Engineer: An exposed tryptophan, right beside a cysteine in a loop, marks this site on a glutaredoxin family protein from candidate phyla bacteria.

The target is: MSNSTPQIIVYSASWCAFCHAAKQYFDKLGVAYTERDVEQNPQYAEESVEKSGQMGIPVIDINGTVIVGFDRPKIDAALAAAKS

The starting minibinder is: SPELEEAKRMYRWIMKGILRFAEKMEEEGFEKEREELMKEAEELARKAEEEMEKGGEDMERLMELLKRMQRLAFLMLMRLRKLMKEKRRRENQ

Structure prediction before any mutation:
């Protein structure tokens, strides 16, 4: 496996519909990600707010690029940058 | 339509979260906070339900309402945690 594989973190919760959409998109692309559930782990909720500067999920971290919400254009750009 | 059915699923997921947090606020005696947050939640839910009853003719508006509802669910979770922490601190004094 190459070192160019992106490190993806998705801050999510079971009730977060747009988090499900984001995870579904990554599954469709065959891209691995780490899920950090903010309801089960209060520290992940604090991390999410600290990284994004706002109260909300999903927060998606791709190789340190933080994307707020299921923003397909920004996600696609970050994934493309990770492969280059 | 597949888009409308997806929006209905999203609505149900988000509402389940909102209602669970409101129930916990009631159980713990945070009625003022529950009432304030549920007033906003109910207004957003009413608007989303109206858009869904129209068959999702304005899907952009429906999606925006769902995003606002989801943001409110997160705020409710964070508020509940803060209130629980403060309650436990007071009970220990």
């Amino acid at each position: 496996m190459s070192n160019s594989t992106p490190q993806i973190i998705v801050y999510s919760a079971s009730w977060c519909a747009f988090c499900h959409a984001a995870k579904q998109y990554f599954d469709k692309l065959g891209v691995a990600y780490t899920e950090r559930d903010v309801e089960q782990n209060p520290q992940y909720a604090e991390e999410s707010v600290e990284k994004s500067g706002q109260m909300g999920i999903p927060v998606i971290d791709i190789n340190g690029t933080v994307i707020v919400g299921f923003d397909r254009p920004k996600i696609d750009a970050a994934l493309a940058a990770a492969k280059s | 339509s597949p888009e409308l059915e997806e929006a209905k699923r999203m609505y149900r997921w988000i509402m389940k979260g909102i209602l669970r947090f409101a129930e916990k606020m009631e159980e713990e005696g945070f009625e003022k906070e529950r009432e304030e947050l549920m007033k906003e939640a109910e207004e957003l839910a009413r608007k989303a339900e109206e858009e869904m009853e129209k068959g999702g003719e304005d899907m952009e508006r429906l999606m925006e309402l769902l995003k606002r509802m989801q943001r409110l669910a997160f705020l409710m979770l964070m508020r509940l945690r803060k209130l629980m922490k403060e309650k436990r601190r007071r009970e220990n004094q």

Analyst: All structures and binding effects here are computed, not measured, and may be mistaken. The binder's first and third helices lie across the target's Trp15, Ala17 and Phe18. Each mutant is compared with its parent, the best design so far.

Engineer: What happens with binder Arg81 to Lys, in helix 3? The arginine hydrogen-bonds to the backbone of target Val38 and Glu39 and touches Pro42.

Analyst: It is expected to reduce affinity sharply. No reliable binding pose emerges. Lysine keeps the charge, so hydrogen-bond geometry may matter more here.

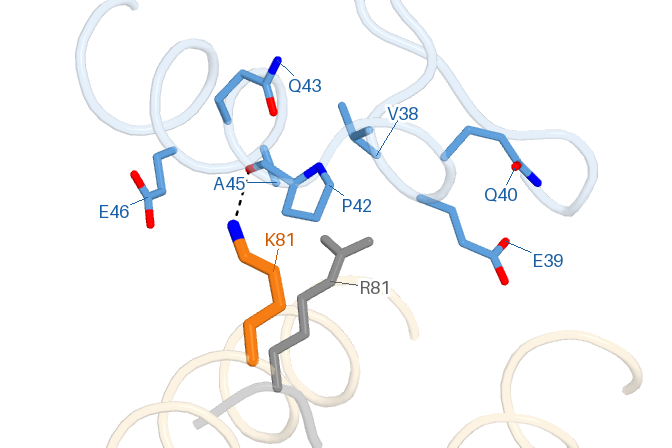
Arg81 to Lys, with the old side chain gray, the new one orange, and target residues including Val38, Glu39 and Pro42 blue. These views use one predicted model apiece and draw its polar contacts as dashes; a bond that most other predictions lack is treated as absent in the text.

Engineer: And binder Leu66 to Trp? This helix 3 leucine rests against target Phe18.

Analyst: That is predicted to be very harmful. The binder's placement becomes uncertain, perhaps because an indole is too bulky beside Phe18.

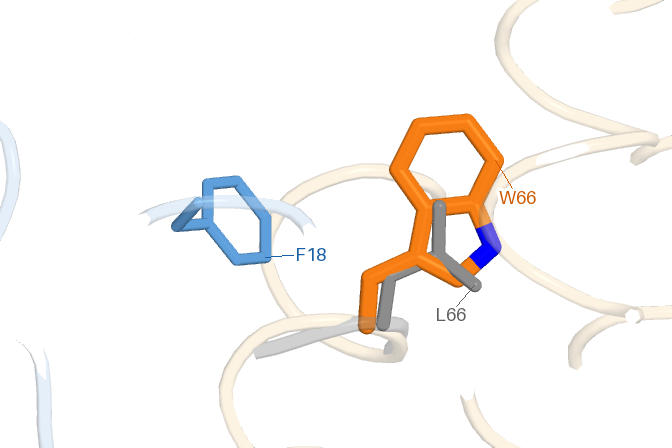
Leu66 to Trp, overlaid on the parent's pose beside target Phe18.

Engineer: Binder Phe74, on the same helix, touches target Trp15, Val38, Ala45, Val49, Met55, Gly56 and Ile57. What about Phe74 to Gln?

Analyst: The substitution is expected to reduce affinity greatly, and it yields no dependable complex. A polar amide probably cannot replace a ring in this hydrophobic pocket.

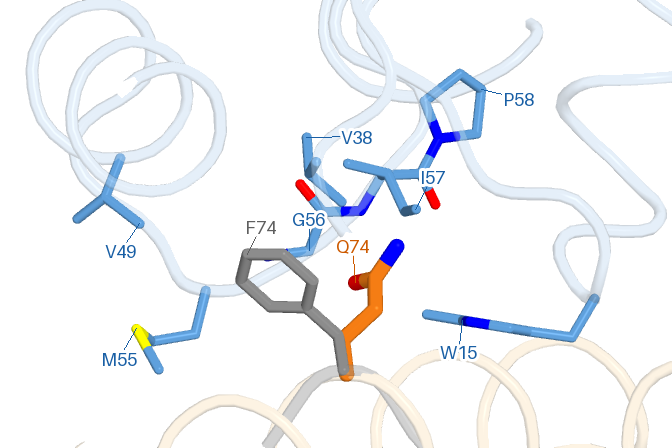
Phe74 to Gln, overlaid among target Trp15, Val38, Val49, Met55 and Ile57.

Engineer: What of binder Gln70 to Phe? From helix 3, the glutamine touches target Trp15, Cys16 and Phe18 and hydrogen-bonds to the backbone of Ala17, Phe18 and Ile57.

Analyst: Phenylalanine is predicted to be severely harmful. The pose is unresolved, plausibly because the ring covers backbone groups it cannot hydrogen-bond with.

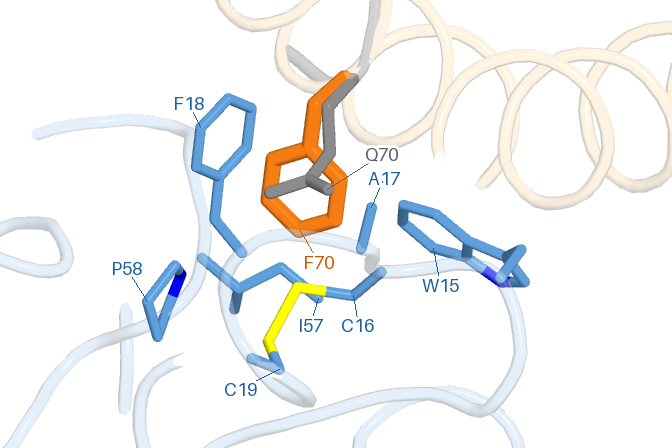
Gln70 to Phe, overlaid near target Cys16, Ala17, Phe18 and Ile57.

Engineer: How about binder Ala73 to Tyr, where helix 3 meets target Trp15?

Analyst: This is expected to reduce affinity steeply. No clear docking remains, and I suspect the small alanine leaves room that Trp15 needs.

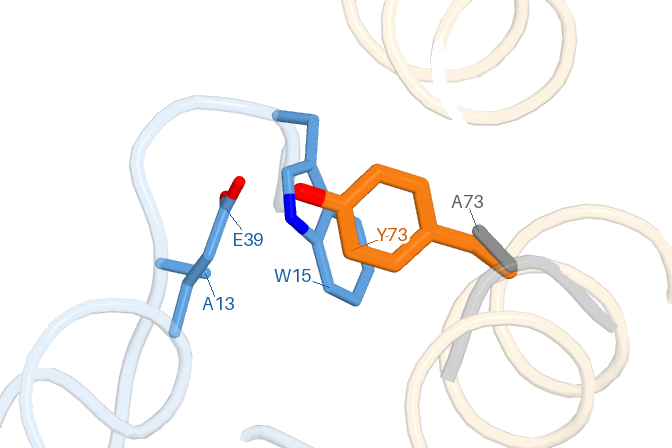
Ala73 to Tyr, overlaid near target Trp15 and Glu39.

Engineer: Further along, binder Met78 lies against target Ala45 and Met55. What does Met78 to Arg do?

Analyst: It is predicted to be highly harmful, with no trustworthy pose. Placing a charge against those nonpolar side chains is probably costly.

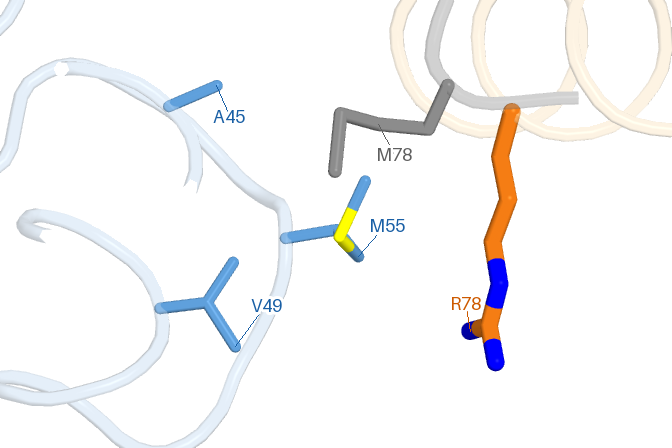
Met78 to Arg, with target Ala45, Val49 and Met55.

Engineer: In helix 1, binder Gly17 only grazes target Trp15. What about Gly17 to Val?

Analyst: Valine is expected to reduce affinity substantially. The complex is poorly defined, and so faint a contact explains little, though a branched side chain might crowd Trp15.

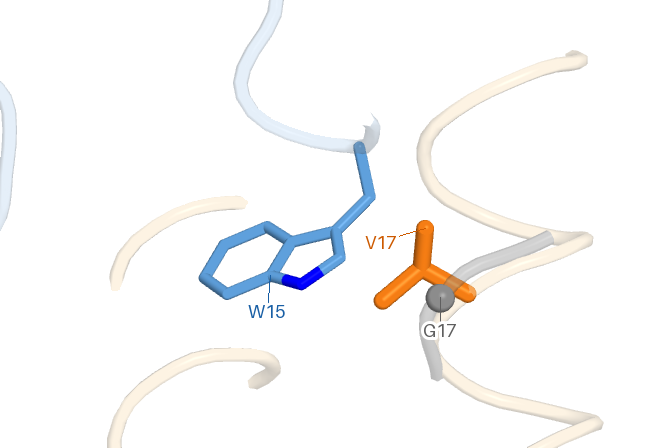
Gly17 to Val, overlaid beside target Trp15.

Engineer: And binder Lys67 to Trp, in helix 3? The lysine touches only target Phe18.

Analyst: That is expected to enhance affinity, and this mutant becomes the parent. Trp67 keeps Phe18 and adds target Gly56, Ile57, Val68 and Gly69, so the broad ring likely helps by burying more surface. Binder Arg71 also takes over the Gly56 contact from Phe74.

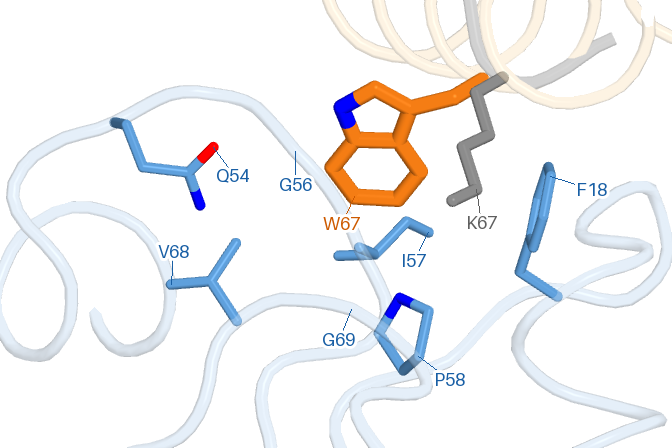
Lys67 to Trp, with target Phe18, Gly56, Ile57, Val68 and Gly69.

Engineer: What about binder Gln70 to Asn, shortening the side chain that bonds to the backbone of target Ala17, Phe18 and Ile57?

Analyst: It is predicted to be helpful and is carried forward with Trp67. Asn70 touches target Cys16 and Phe18 and bonds to the Ala17 and Ile57 backbone, giving up the Phe18 bond and the Trp15 contact. The contacts alone don't explain the gain, but a shorter amide may fit with less strain.

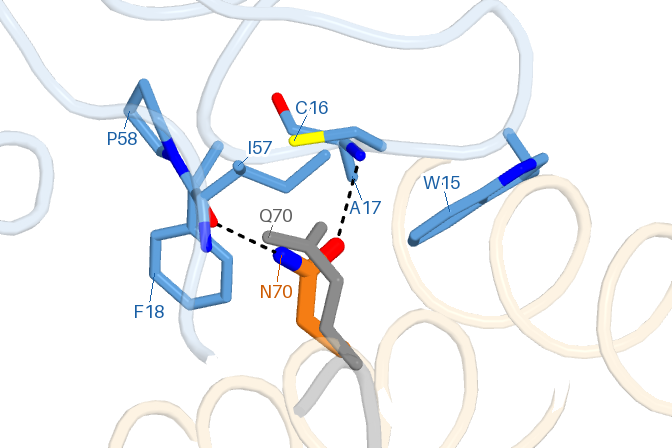
Gln70 to Asn, with target Cys16, Ala17, Phe18 and Ile57.

Engineer: Then binder Asn70 to Leu, replacing that partner of target Ala17 and Ile57?

Analyst: Leucine is predicted to be very harmful, leaving no credible pose. It is close to asparagine in size, which suggests that the polar amide is what counts.

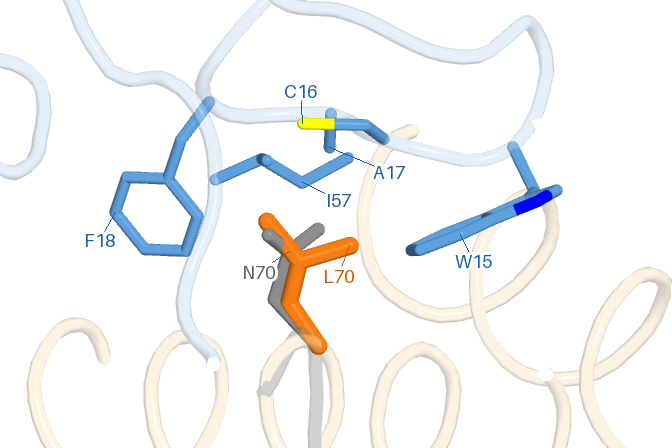
Asn70 to Leu, overlaid near target Cys16, Ala17 and Ile57.

Engineer: How does binder Leu66 to Ile fare, at the contact with target Phe18?

Analyst: It is predicted to be harmless, without a gain, so the parent keeps leucine. Ile66 still meets Phe18, so similar bulk seems sufficient. Binder Trp13 gains a backbone bond to target Ser14 and contact with Trp15, and binder Ile14 reaches Phe18, while Asn70 loses its hold on target Cys16 and Ala17.

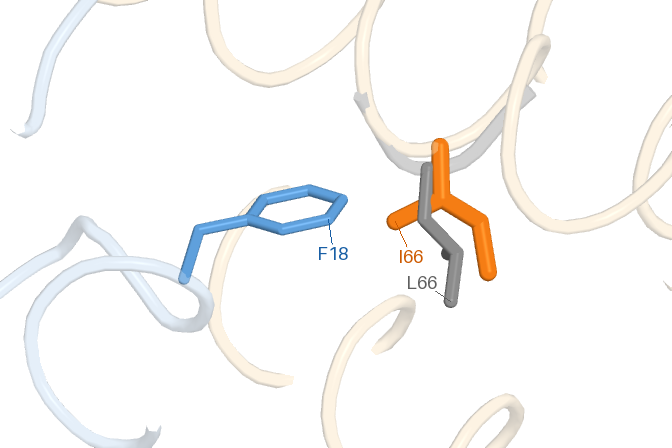
Leu66 to Ile, beside target Phe18.

Engineer: Binder Glu35, in helix 2, has no lasting contact with the target. What about Glu35 to Arg?

Analyst: Affinity is expected to stay about the same, and the parent stands. Arginine makes no consistent contact either, presumably being too far from the interface.

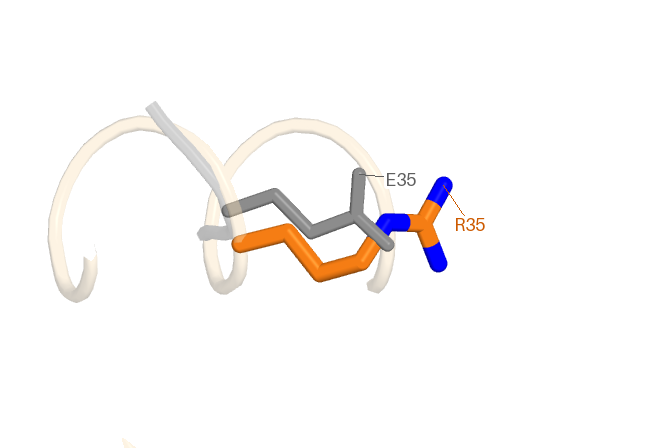
Glu35 to Arg, with no target residue close enough to draw.

Engineer: And binder Asn70 to Tyr? The parent's asparagine sits against target Cys16 and Phe18, bonded to the nearby backbone.

Analyst: Tyrosine is expected to reduce affinity drastically. No convincing arrangement appears. Its hydroxyl can hydrogen-bond, but probably lies too far out on a bulky ring to replace the amide.

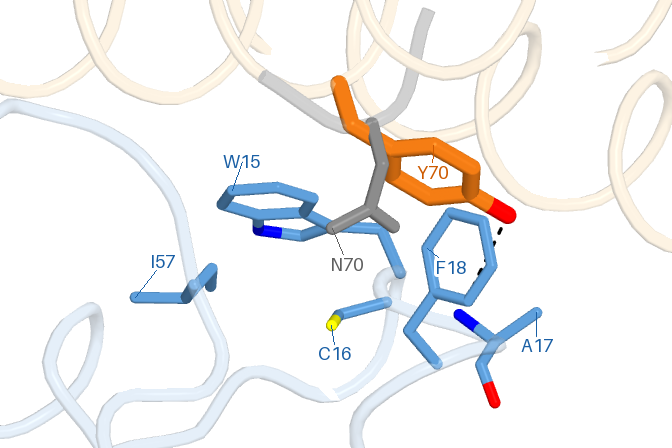
Asn70 to Tyr, overlaid near target Cys16, Ala17, Phe18 and Ile57.

Engineer: In helix 1, binder Trp13 leans on target Ala17 and His20. What does Trp13 to Gln do?

Analyst: This substitution is expected to enhance affinity, and it joins the parent. Gln13 leaves His20, touches target Trp15 and Ala17, and hydrogen-bonds to the Ser14 backbone. A slim polar side chain may suit this loop better than an indole.

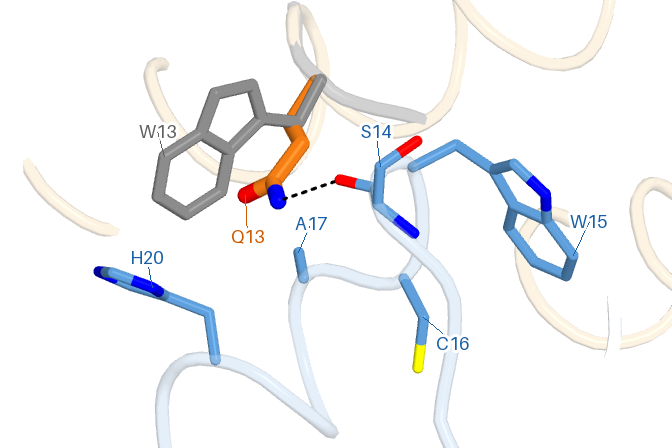
Trp13 to Gln, with target Ser14, Trp15, Ala17 and His20.

Engineer: What about binder Phe74 to Trp, in the pocket formed by target Trp15, Val38, Ala45, Val49, Met55 and Ile57?

Analyst: It is predicted to be harmless but no better, so phenylalanine stays. Trp74 trades target Trp15 and Met55 for Gly56, while binder Trp67 and Leu77 lose target Val68 and Val38, respectively. The pocket apparently accepts another aromatic ring, with some rearrangement.

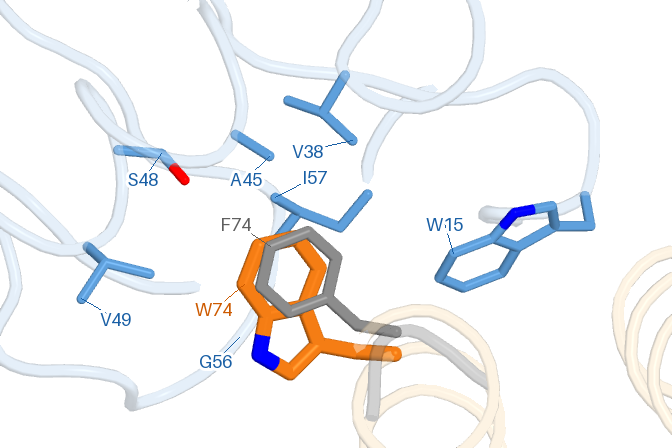
Phe74 to Trp, with target Trp15, Val38, Ala45, Val49, Gly56 and Ile57.

Engineer: And binder Arg81 to Gln? The arginine bonds to the backbone of target Val38 and Glu39 and lies against Glu39 and Pro42.

Analyst: Little change in affinity is expected, and arginine remains. Gln81 keeps the Val38 bond and the Pro42 contact, while binder Met78 gains target Glu46 and Val49. Positive charge therefore seems dispensable. A flat amide may mimic arginine's bonding better than lysine does, although the lysine mutant has a different parent.

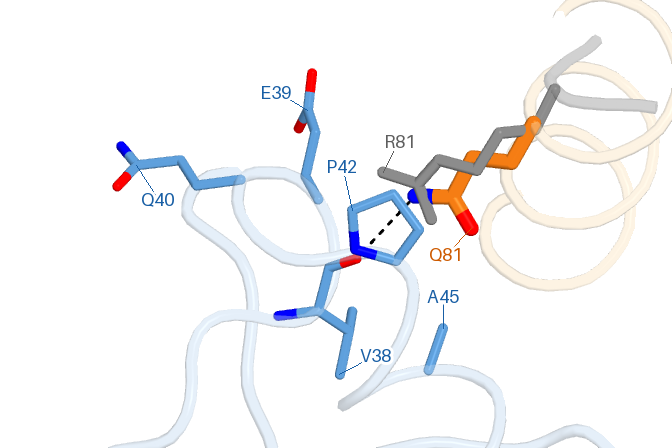
Arg81 to Gln, with target Val38, Glu39 and Pro42.

Engineer: Which design comes out best overall?

Analyst: The one combining Lys67 to Trp, Gln70 to Asn and Trp13 to Gln. Together they are expected to enhance affinity greatly over the start, and the interface is predicted with confidence.

Its sequence is: SPELEEAKRMYRQIMKGILRFAEKMEEEGFEKEREELMKEAEELARKAEEEMEKGGEDMERLMELLWRMNRLAFLMLMRLRKLMKEKRRRENQ

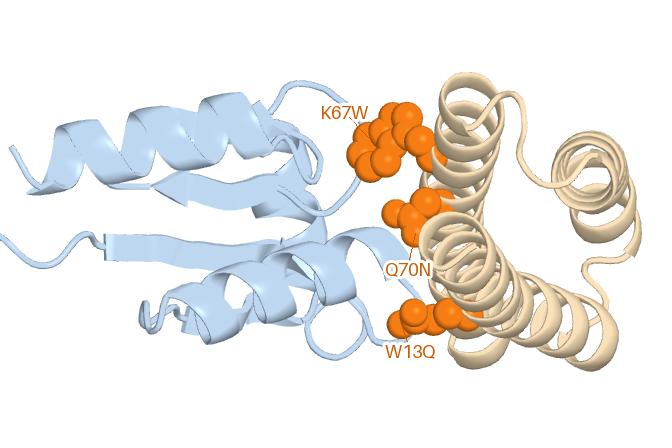
The final complex, with the target pale blue, the binder pale orange and the side chains that differ from the start as orange spheres.

Engineer: So what does this target want from a binder?

Analyst: The predictions favor an interface carried mainly by binder helix 3. That means tryptophan at 67, spanning target Phe18 to Val68, an amide at 70, preferably asparagine, for the target's backbone, and an aromatic ring at 74 for the hydrophobic pocket. Around these, they favor leucine or isoleucine at 66, methionine at 78, and backbone bonds from glutamine at 13 and arginine or glutamine at 81.

They argue for keeping binder positions 17 and 73 small beside target Trp15, and for avoiding tryptophan at 66, hydrophobic or aromatic residues at 70, glutamine at 74, arginine at 78 and lysine at 81.